# Designing a minibinder against an archaeal DUF3227 protein

The site on this DUF3227 domain-containing protein, from a Candidatus Bathyarchaeota archaeon, poses a problem of mixed chemistry. Its helices and loops present greasy side chains beside exposed backbone and charges of both signs. A binder has to cover the nonpolar surface without stranding polar groups away from water.

Target sequence: MKTLEEFDKILVKVIDETLRYSLGDRTVEIFYEYLKRRGFTLSDIPRDPDFFFEELRAVLEFEDSGMRFRRISGIGVVSIIERTIVEILCRKFGLEFNEKGPIIFSQWIEKIREAYSMKSSNSTLNLVGREVRTIYGKGKHSNSG

Starting binder, 71 residues: MTEKEKKEFRKNFGKNLMEFFIEKIKKYDDPKEKEKLLDEIFDILEKYKDFLEEAGMTVEEAKEKIKEAYK

Here is the predicted structure of the unmutated complex.
Amino acid sequence: MKTLEEFDKILVKVIDETLRYSLGDRTVEIFYEYLKRRGFTLSDIPRDPDFFFEELRAVLEFEDSGMRFRRISGIGVVSIIERTIVEILCRKFGLEFNEKGPIIFSQWIEKIREAYSMKSSNSTLNLVGREVRTIYGKGKHSNSG
Amino acid sequence: MTEKEKKEFRKNFGKNLMEFFIEKIKKYDDPKEKEKLLDEIFDILEKYKDFLEEAGMTVEEAKEKIKEAYK
């Protein structure tokens, strides 16, 4: 049975496993209890992943004053974690992931969710696109999004 | 978060982060992508030098460990 609820369960599992691997079980548990005290649980992640990762960034990339460090996410550790999660999901569902820098996590999750519900069509298109780019060595696109 | 939770958080973050970065570097096959990731990791280590020192490691020591995994 292919449902969006099934995708959401996979998403939460991959996020949890990646965070525990990268930050350690104890660190993750402390963060989850913090979020729970604020009314946000793991089952809420699929509906608001941006909130989840913004809170994680706040804790990891800044500890006290809160003046700066906000949204320096392009280079921070959370950016690498986000790319890792997306890469794992793309591999699991047959999508190519070629991004070399920071990504917008929620946009990629929407793309993967759509591919999950469609399956075969997206995989075929990715394969064709990659083959064309390899053969010609050109095909420059302005990637603003 | 309590001050005790923050301190434990920082200590565990630094320890696991090094292993995570080493694994990420090893998984990349493309030398160009590895070099880019290395630059990002070094930038992150500089940003979090206070956290590293609280965990008992200088930025230079951390970079050396990453370089060893990179080669």

All structures and binding outcomes here are computer predictions, not measurements. Each mutant is compared with the parent sequence, the best design up to that point. Swapped residues always belong to the binder, and the partners they touch belong to the target.

## 1. Positions 10 and 47

The first mutant changes arginine 10 to tyrosine and lysine 47 to tyrosine. Arg10, in helix 1, grazes the target's Glu63, while Lys47, in helix 2, brushes Ile72, Ile75 and Gly76.

It scores level with the parent sequence, which stays. Tyr10 hydrogen-bonds to the target's Val59 backbone, and Tyr47 rests against Phe69 and Ile72. These gains may be offset as the binder's Lys36 and Tyr48 lose their packing against Lys100 and Glu61.

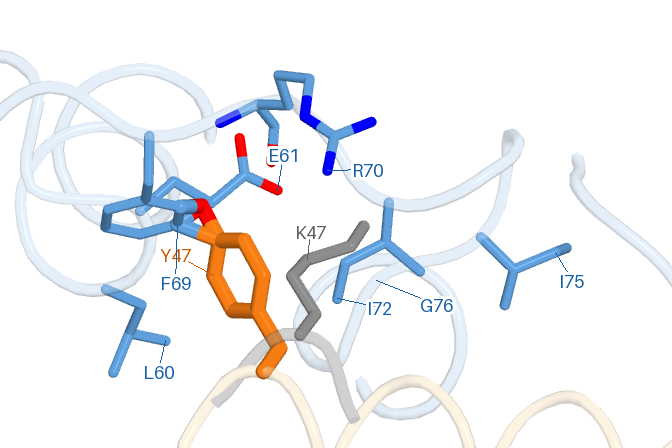
Lysine 47 to tyrosine near Phe69 and Ile72, with the old side chain gray, the new one orange and target residues blue. Dashes in these pictures mark polar contacts in a single prediction; only those that persist from model to model count as bonds in the text.

## 2. Positions 20 and 41

Here the swaps are phenylalanine 20 to alanine and isoleucine 41 to threonine. Phe20 reaches from helix 1 into a patch formed by the target's Tyr21, Ser22, Ile80, Ile81 and Thr84; Ile41, in helix 2, skims Ile80.

By the model, this mutant is less likely to bind, and it is dropped. It cannot be placed reliably on the target. Both swaps remove nonpolar surface, and the lost ring is the likelier cause, though it is not isolated here.

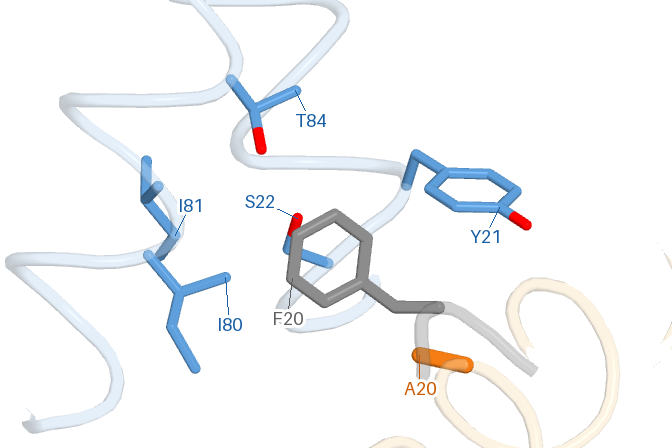
Phenylalanine 20 to alanine among the target's Tyr21, Ile80 and Ile81.

## 3. Positions 16 and 43

This mutant pairs asparagine 16 to leucine with aspartate 43 to alanine. Asn16, in helix 1, lies against the target's Leu23 and Gly24, while Asp43, in helix 2, has no lasting partner.

The pair scores below the parent sequence and is discarded. Its placement is uncertain, so contacts offer no explanation. Possibly the backbone around Gly24 prefers an amide neighbor.

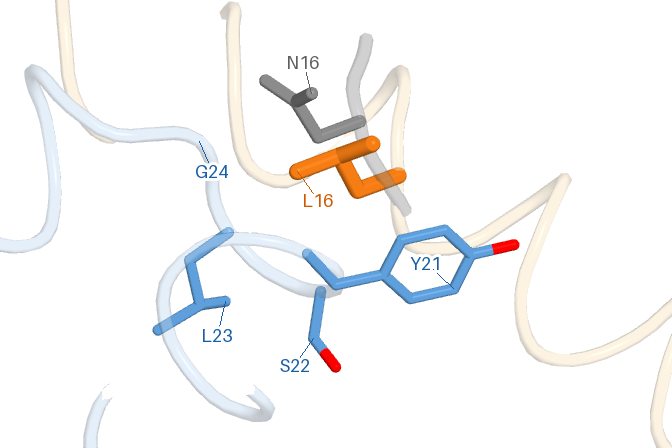
Asparagine 16 to leucine beside the target's Leu23 and Gly24.

## 4. Position 36

Lysine 36 to glutamate reverses a charge in helix 2, where the lysine touches the target's Lys100 and hydrogen-bonds to its backbone.

Predicted binding is essentially unchanged, and the parent sequence stands. Glu36 still touches Lys100, but the hydrogen bond goes and no salt bridge replaces it. Charge seems to matter little here.

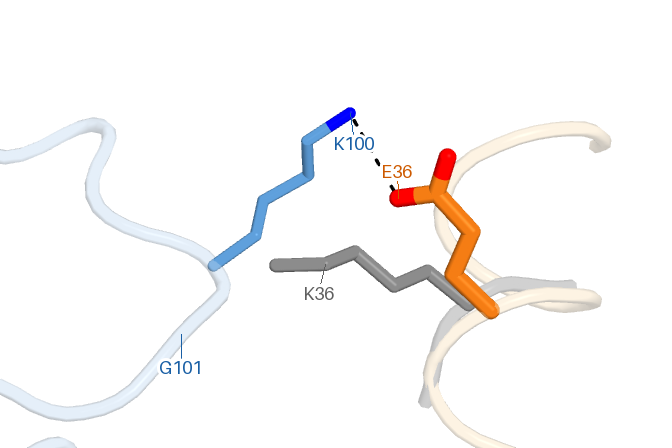
Lysine 36 to glutamate next to the target's Lys100 and Gly101.

## 5. Position 51

The swap is phenylalanine 51 to isoleucine, in helix 3, where the ring only just reaches the target's Leu60.

This mutant scores above the parent sequence and replaces it. Ile51 settles against the target's Phe62, although the binder's Lys36 and Tyr48 lose packing contacts. The compact, branched side chain probably fits this loop better than a flat ring.

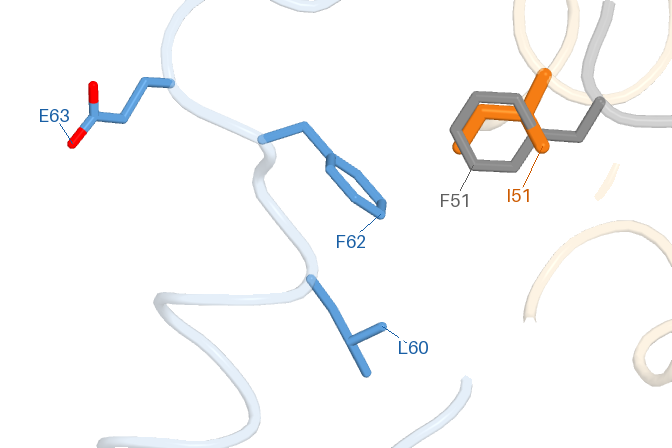
Phenylalanine 51 to isoleucine near the target's Leu60 and Phe62.

## 6. Positions 12 and 37

Asparagine 12 to alanine comes with leucine 37 to arginine. Asn12, in helix 1, leans on the target's Arg26 and Thr27, and Leu37, in helix 2, lightly touches Ile80.

The model finds binding far less likely, so neither is kept. Ala12 retains both partners, but Arg37 brings positive charge close to the target's Arg83, and the salt bridge from the binder's Glu40 to Arg83 disappears. Repulsion is a plausible, unproven cause.

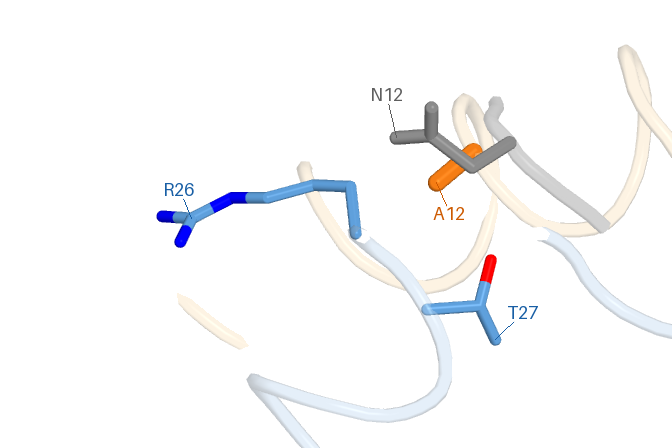
Asparagine 12 to alanine beside the target's Arg26 and Thr27.

## 7. Positions 12 and 59

This mutant carries asparagine 12 to serine and valine 59 to leucine. Asn12 sits against the target's Arg26 and Thr27; the binder's Val59, in helix 4, has no regular target contact.

It scores above the parent sequence, and both swaps carry forward. Ser12 keeps those neighbors and hydrogen-bonds to Thr27 through side chain and backbone, suggesting that a short hydroxyl suits this spot. Leu59 stays off the interface but could contribute through the fold.

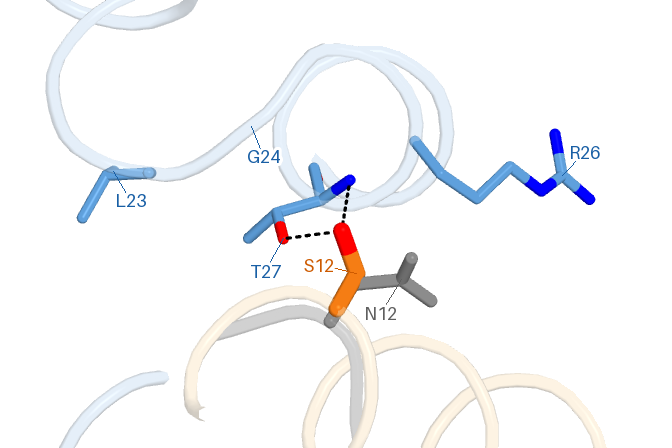
Asparagine 12 to serine near the target's Gly24, Arg26 and Thr27.

## 8. Position 19

Glutamate 19 to glutamine removes a charge from helix 1, where the glutamate brushes the target's Tyr21.

The score hardly moves, and the swap is not adopted. Gln19 finds no consistent partner, so the negative charge apparently contributes little.

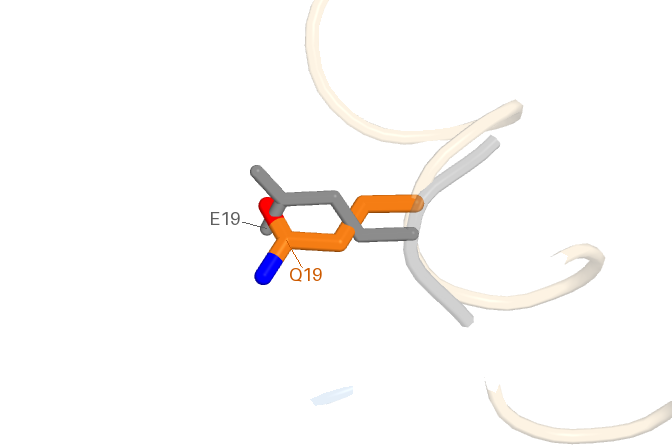
Glutamate 19 to glutamine, with no target residue close enough to draw.

## 9. Positions 8, 16, 44 and 47

The swaps are glutamate 8 to glutamine, asparagine 16 to serine, isoleucine 44 to asparagine and lysine 47 to tryptophan. Glu8 touches the target's Ile30 and salt-bridges to Arg26, and Asn16 meets Leu23 and Gly24. In helix 2, Ile44 covers Gly76, Val77 and Ile80, while Lys47 now pairs with Glu61.

The combination scores below the parent sequence and is set aside. Ser16 and Asn44 hydrogen-bond to target backbone, and Trp47 lies against Arg70. These additions probably fail to repay the lost salt bridges and the lost cover on Ile80.

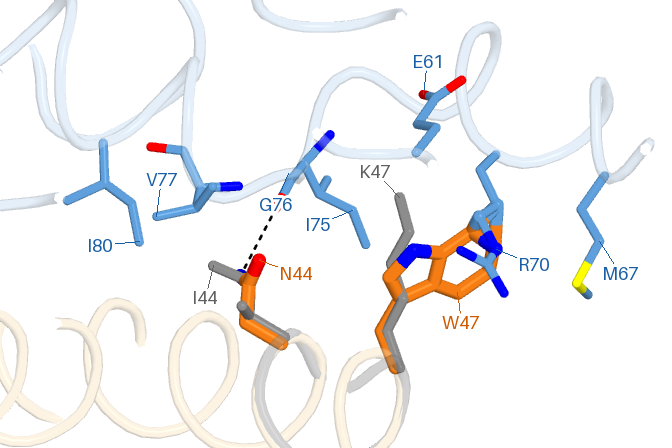
Isoleucine 44 to asparagine and lysine 47 to tryptophan, with the target's Glu61, Arg70, Val77 and Ile80.

## 10. Positions 17 and 41

Leucine 17 to isoleucine accompanies isoleucine 41 to aspartate. Leu17, in helix 1, grazes the target's Ser22 and Val77, and Ile41 grazes Ile80.

This mutant falls far below the parent sequence and is rejected. Neither new residue holds a target contact, and the binder shifts, its Phe20 leaving Tyr21 and its Phe21 leaving Val77. A charge at a greasy position may disturb the helix packing that positions those rings.

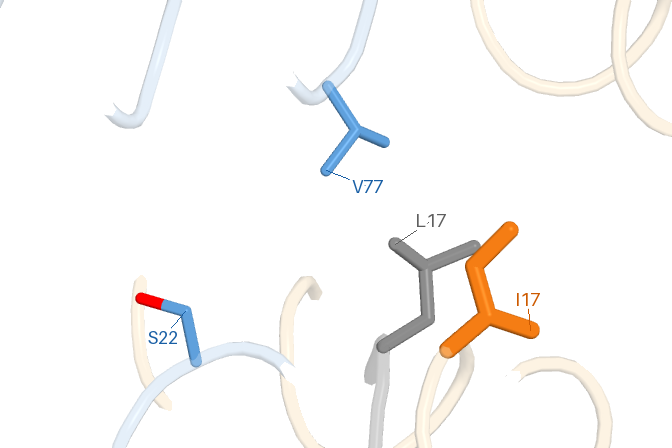
Leucine 17 to isoleucine near the target's Ser22 and Val77.

## 11. Position 23

Glutamate 23 to asparagine shortens and neutralizes a helix 1 side chain that rests on the target's Tyr21.

The mutant is about as likely to bind, by the model, so the parent sequence remains. Asn23 keeps the contact and adds a hydrogen bond to Tyr21, perhaps one that water would supply equally well.

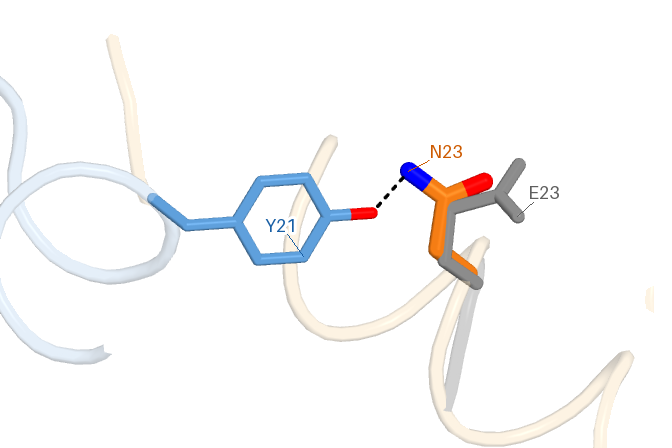
Glutamate 23 to asparagine beside the target's Tyr21.

## 12. Positions 20 and 44

This mutant combines phenylalanine 20 to glutamate with isoleucine 44 to leucine. Phe20 contacts the target's Tyr21, Ser22, Ile80 and Ile81; Ile44 contacts Gly76, Val77 and Ile80.

It scores far below the parent sequence and goes no further. The binder docks differently, with Glu20 reaching only Ile80 and Leu44 only Val77. The cost of burying a carboxylate among isoleucines could explain the move.

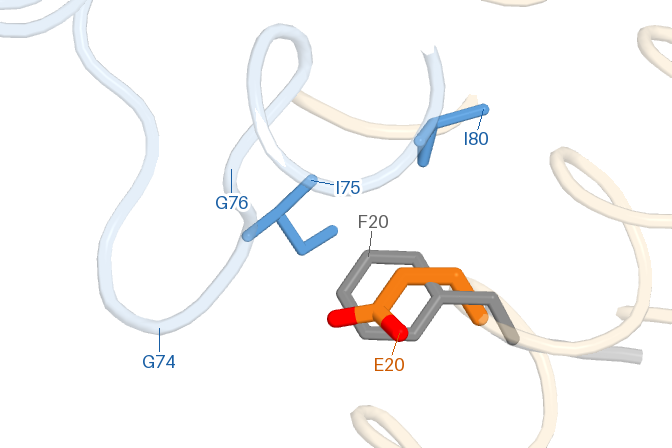
Phenylalanine 20 to glutamate near the target's Ile75, Gly76 and Ile80, with the old binder laid onto the new pose.

## 13. Positions 10, 19, 33 and 53

The swaps are arginine 10 to phenylalanine, glutamate 19 to arginine, glutamate 33 to methionine and glutamate 53 to lysine. Arg10 now touches the target's Phe62, Glu19 skims Tyr21, and Glu33 salt-bridges to Lys100. Glu53, in helix 3, lacks a stable partner.

The model rates this mutant more likely to bind, making it the parent sequence. Phe10 meets Leu60, and Arg19 lies along Tyr21 and hydrogen-bonds to its backbone. Met33 touches Lys100, while Lys53 remains unengaged. Better nonpolar and backbone contact may outweigh the salt bridges lost to Lys100 and, from the binder's Lys47, to Glu61, but no swap can be credited alone.

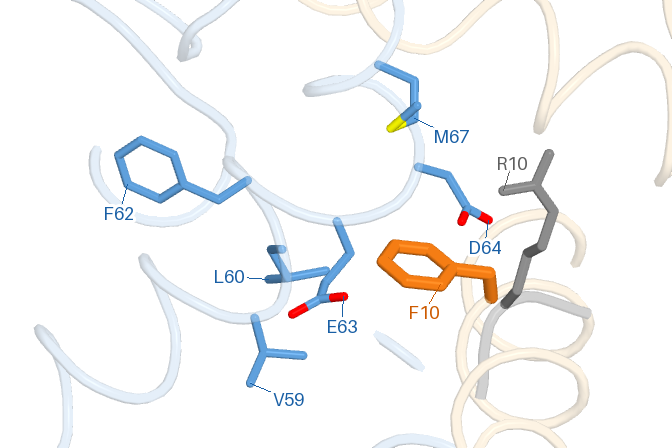
Arginine 10 to phenylalanine near the target's Val59, Leu60 and Phe62.

## 14. Positions 5 and 20

Glutamate 5 to glutamine is paired with phenylalanine 20 to serine. Glu5, early in helix 1, touches the target's Ile30 and salt-bridges to Arg37; Phe20 occupies the patch between Tyr21 and Ile81.

The mutant scores below the parent sequence and is dropped. Gln5 loses the salt bridge and only grazes Ile30, while Ser20 reaches just Ser22. Either loss could be responsible.

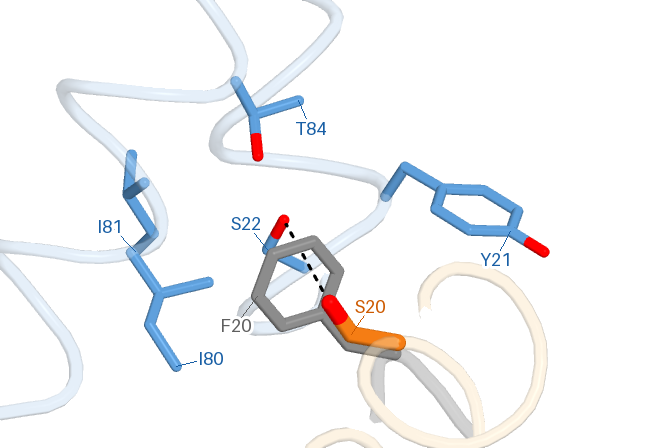
Phenylalanine 20 to serine among the target's Tyr21, Ser22, Ile80 and Ile81.

## 15. Positions 16 and 50

This mutant has asparagine 16 to aspartate and aspartate 50 to asparagine. Asn16 adjoins the target's Leu23 and Gly24, and Asp50, in helix 3, salt-bridges to Arg68.

Binding becomes far less likely, by the model, and both are discarded. Asp16 keeps its neighbors, Asn50 merely brushes Asp64, and the binder's Ser12 loses its hydrogen bonds to Thr27. A carboxylate may sit poorly against this stretch of backbone, though the lost Arg68 bridge could also count.

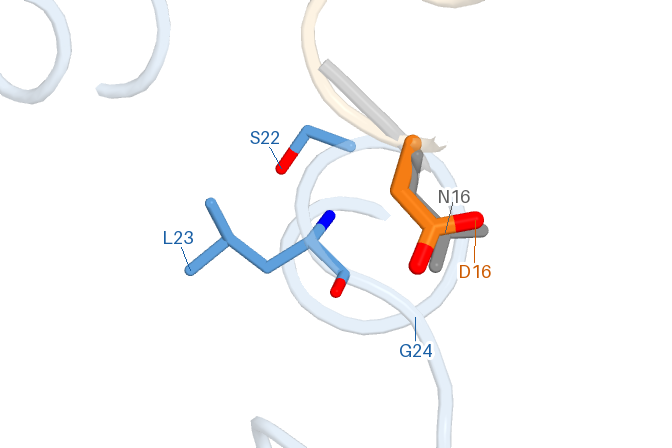
Asparagine 16 to aspartate beside the target's Ser22, Leu23 and Gly24.

## 16. Positions 9 and 48

Phenylalanine 9 to leucine comes with tyrosine 48 to glutamine. Phe9, in helix 1, contacts the target's Thr27, Ile30, Val59 and Leu60. Tyr48, in the loop after helix 2, hydrogen-bonds to the Leu60 backbone.

The pair scores above the parent sequence and is carried forward. Leu9 touches only Thr27 and Ile30, while Gln48 bonds to the backbones of Leu60 and Phe62 and nestles against Phe62 and Ile72. An amide can both donate and accept hydrogen bonds, which may suit this loop, although the swaps are not tested separately.

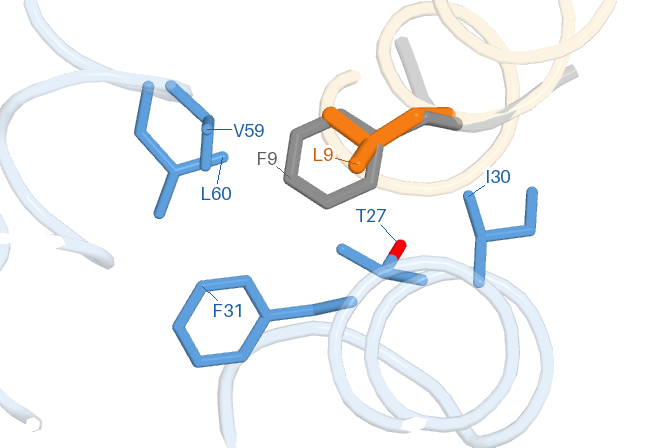
Phenylalanine 9 to leucine near the target's Thr27, Ile30, Val59 and Leu60.

## 17. Positions 1, 5, 21 and 40

The swaps are methionine 1 to phenylalanine, glutamate 5 to leucine, phenylalanine 21 to valine and glutamate 40 to phenylalanine. Met1 touches the target's Tyr34 and Val59, and Phe21 touches Val77. Glu5 and Glu40 salt-bridge to Arg37 and Arg83, respectively.

This mutant scores far below the parent sequence and is rejected. The model finds no dependable docking arrangement. Removing both acids and shrinking the cover on Val77 could each contribute.

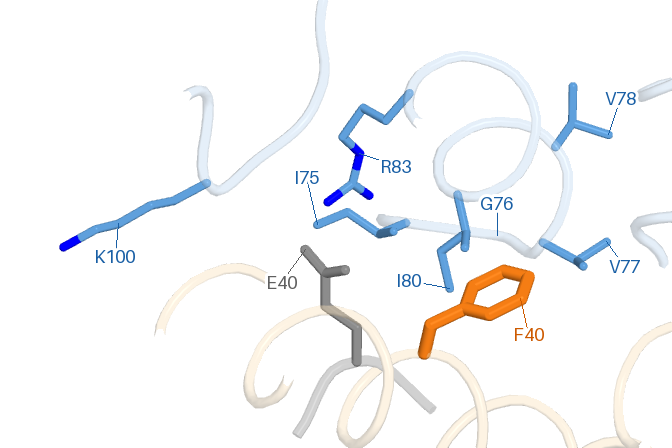
Glutamate 40 to phenylalanine near the target's Ile75, Ile80 and Arg83, with the mutant laid onto the earlier design's pose.

## 18. Position 20

Phenylalanine 20 to glutamate is made alone, replacing the ring that contacts the target's Tyr21, Ser22, Ile80 and Ile81.

By the model, the mutant is far less likely to bind, and the parent sequence stays. No reliable placement emerges, but this swap alone accounts for the drop. Since the alanine and serine mutants also score lower, the patch probably needs nonpolar bulk, with charge an added burden.

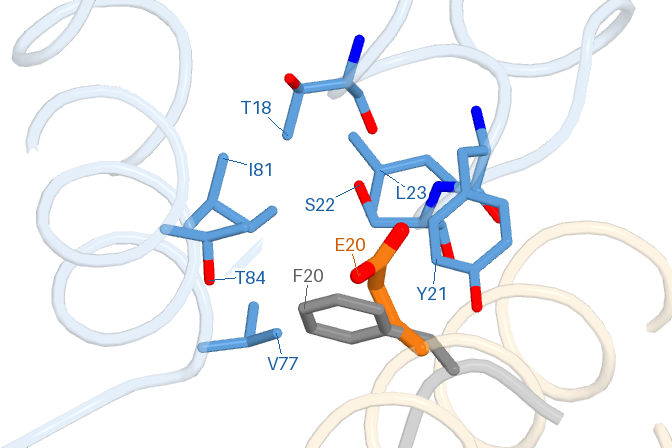
Phenylalanine 20 to glutamate near the target's Tyr21, Ser22 and Ile81, with the mutant laid onto the earlier design's pose.

## What this target wants from a binder

The best design is mutant 16, which accumulates the swaps of mutants 5, 7, 13 and 16. It scores far above the starting binder, and its predicted interface is confident.

Final sequence: MTEKEKKELFKSFGKNLMRFFIEKIKKYDDPKMKEKLLDEIFDILEKQKDILKEAGMTLEEAKEKIKEAYK

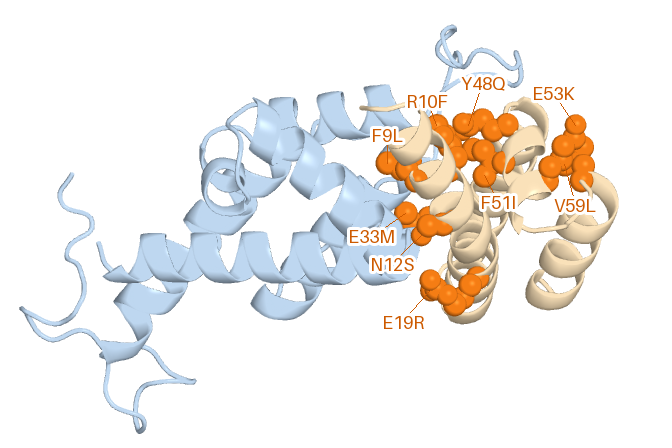
The whole final complex, with the target pale blue, the binder pale orange and side chains that differ from the start as orange spheres.

The predictions favor a nonpolar face on helix 1, above all Phe20 against the target's Tyr21, Ile80 and Ile81. The binder's Phe13, Leu17 and Phe21 gather around Val77, while its Leu9 and Phe10 cover Ile30 and Leu60. Isoleucine at binder position 51 is the one gain isolated to a single swap.

Where the target exposes backbone, the preferred designs use neutral polar side chains: Ser12 at Thr27, Asn16 at Leu23, and Gln48 at Leu60 and Phe62. They also keep Glu5, Glu8 and Glu40 opposite the target's Arg37, Arg26 and Arg83. This evidence comes from combined swaps and is less certain. Binder positions 19, 23 and 36 tolerate polar substitutions.

The predictions argue against a small or charged residue at binder position 20 and, more tentatively, against replacing Asn16, putting polar groups at 41 or 44, or placing positive charge near the target's Arg83.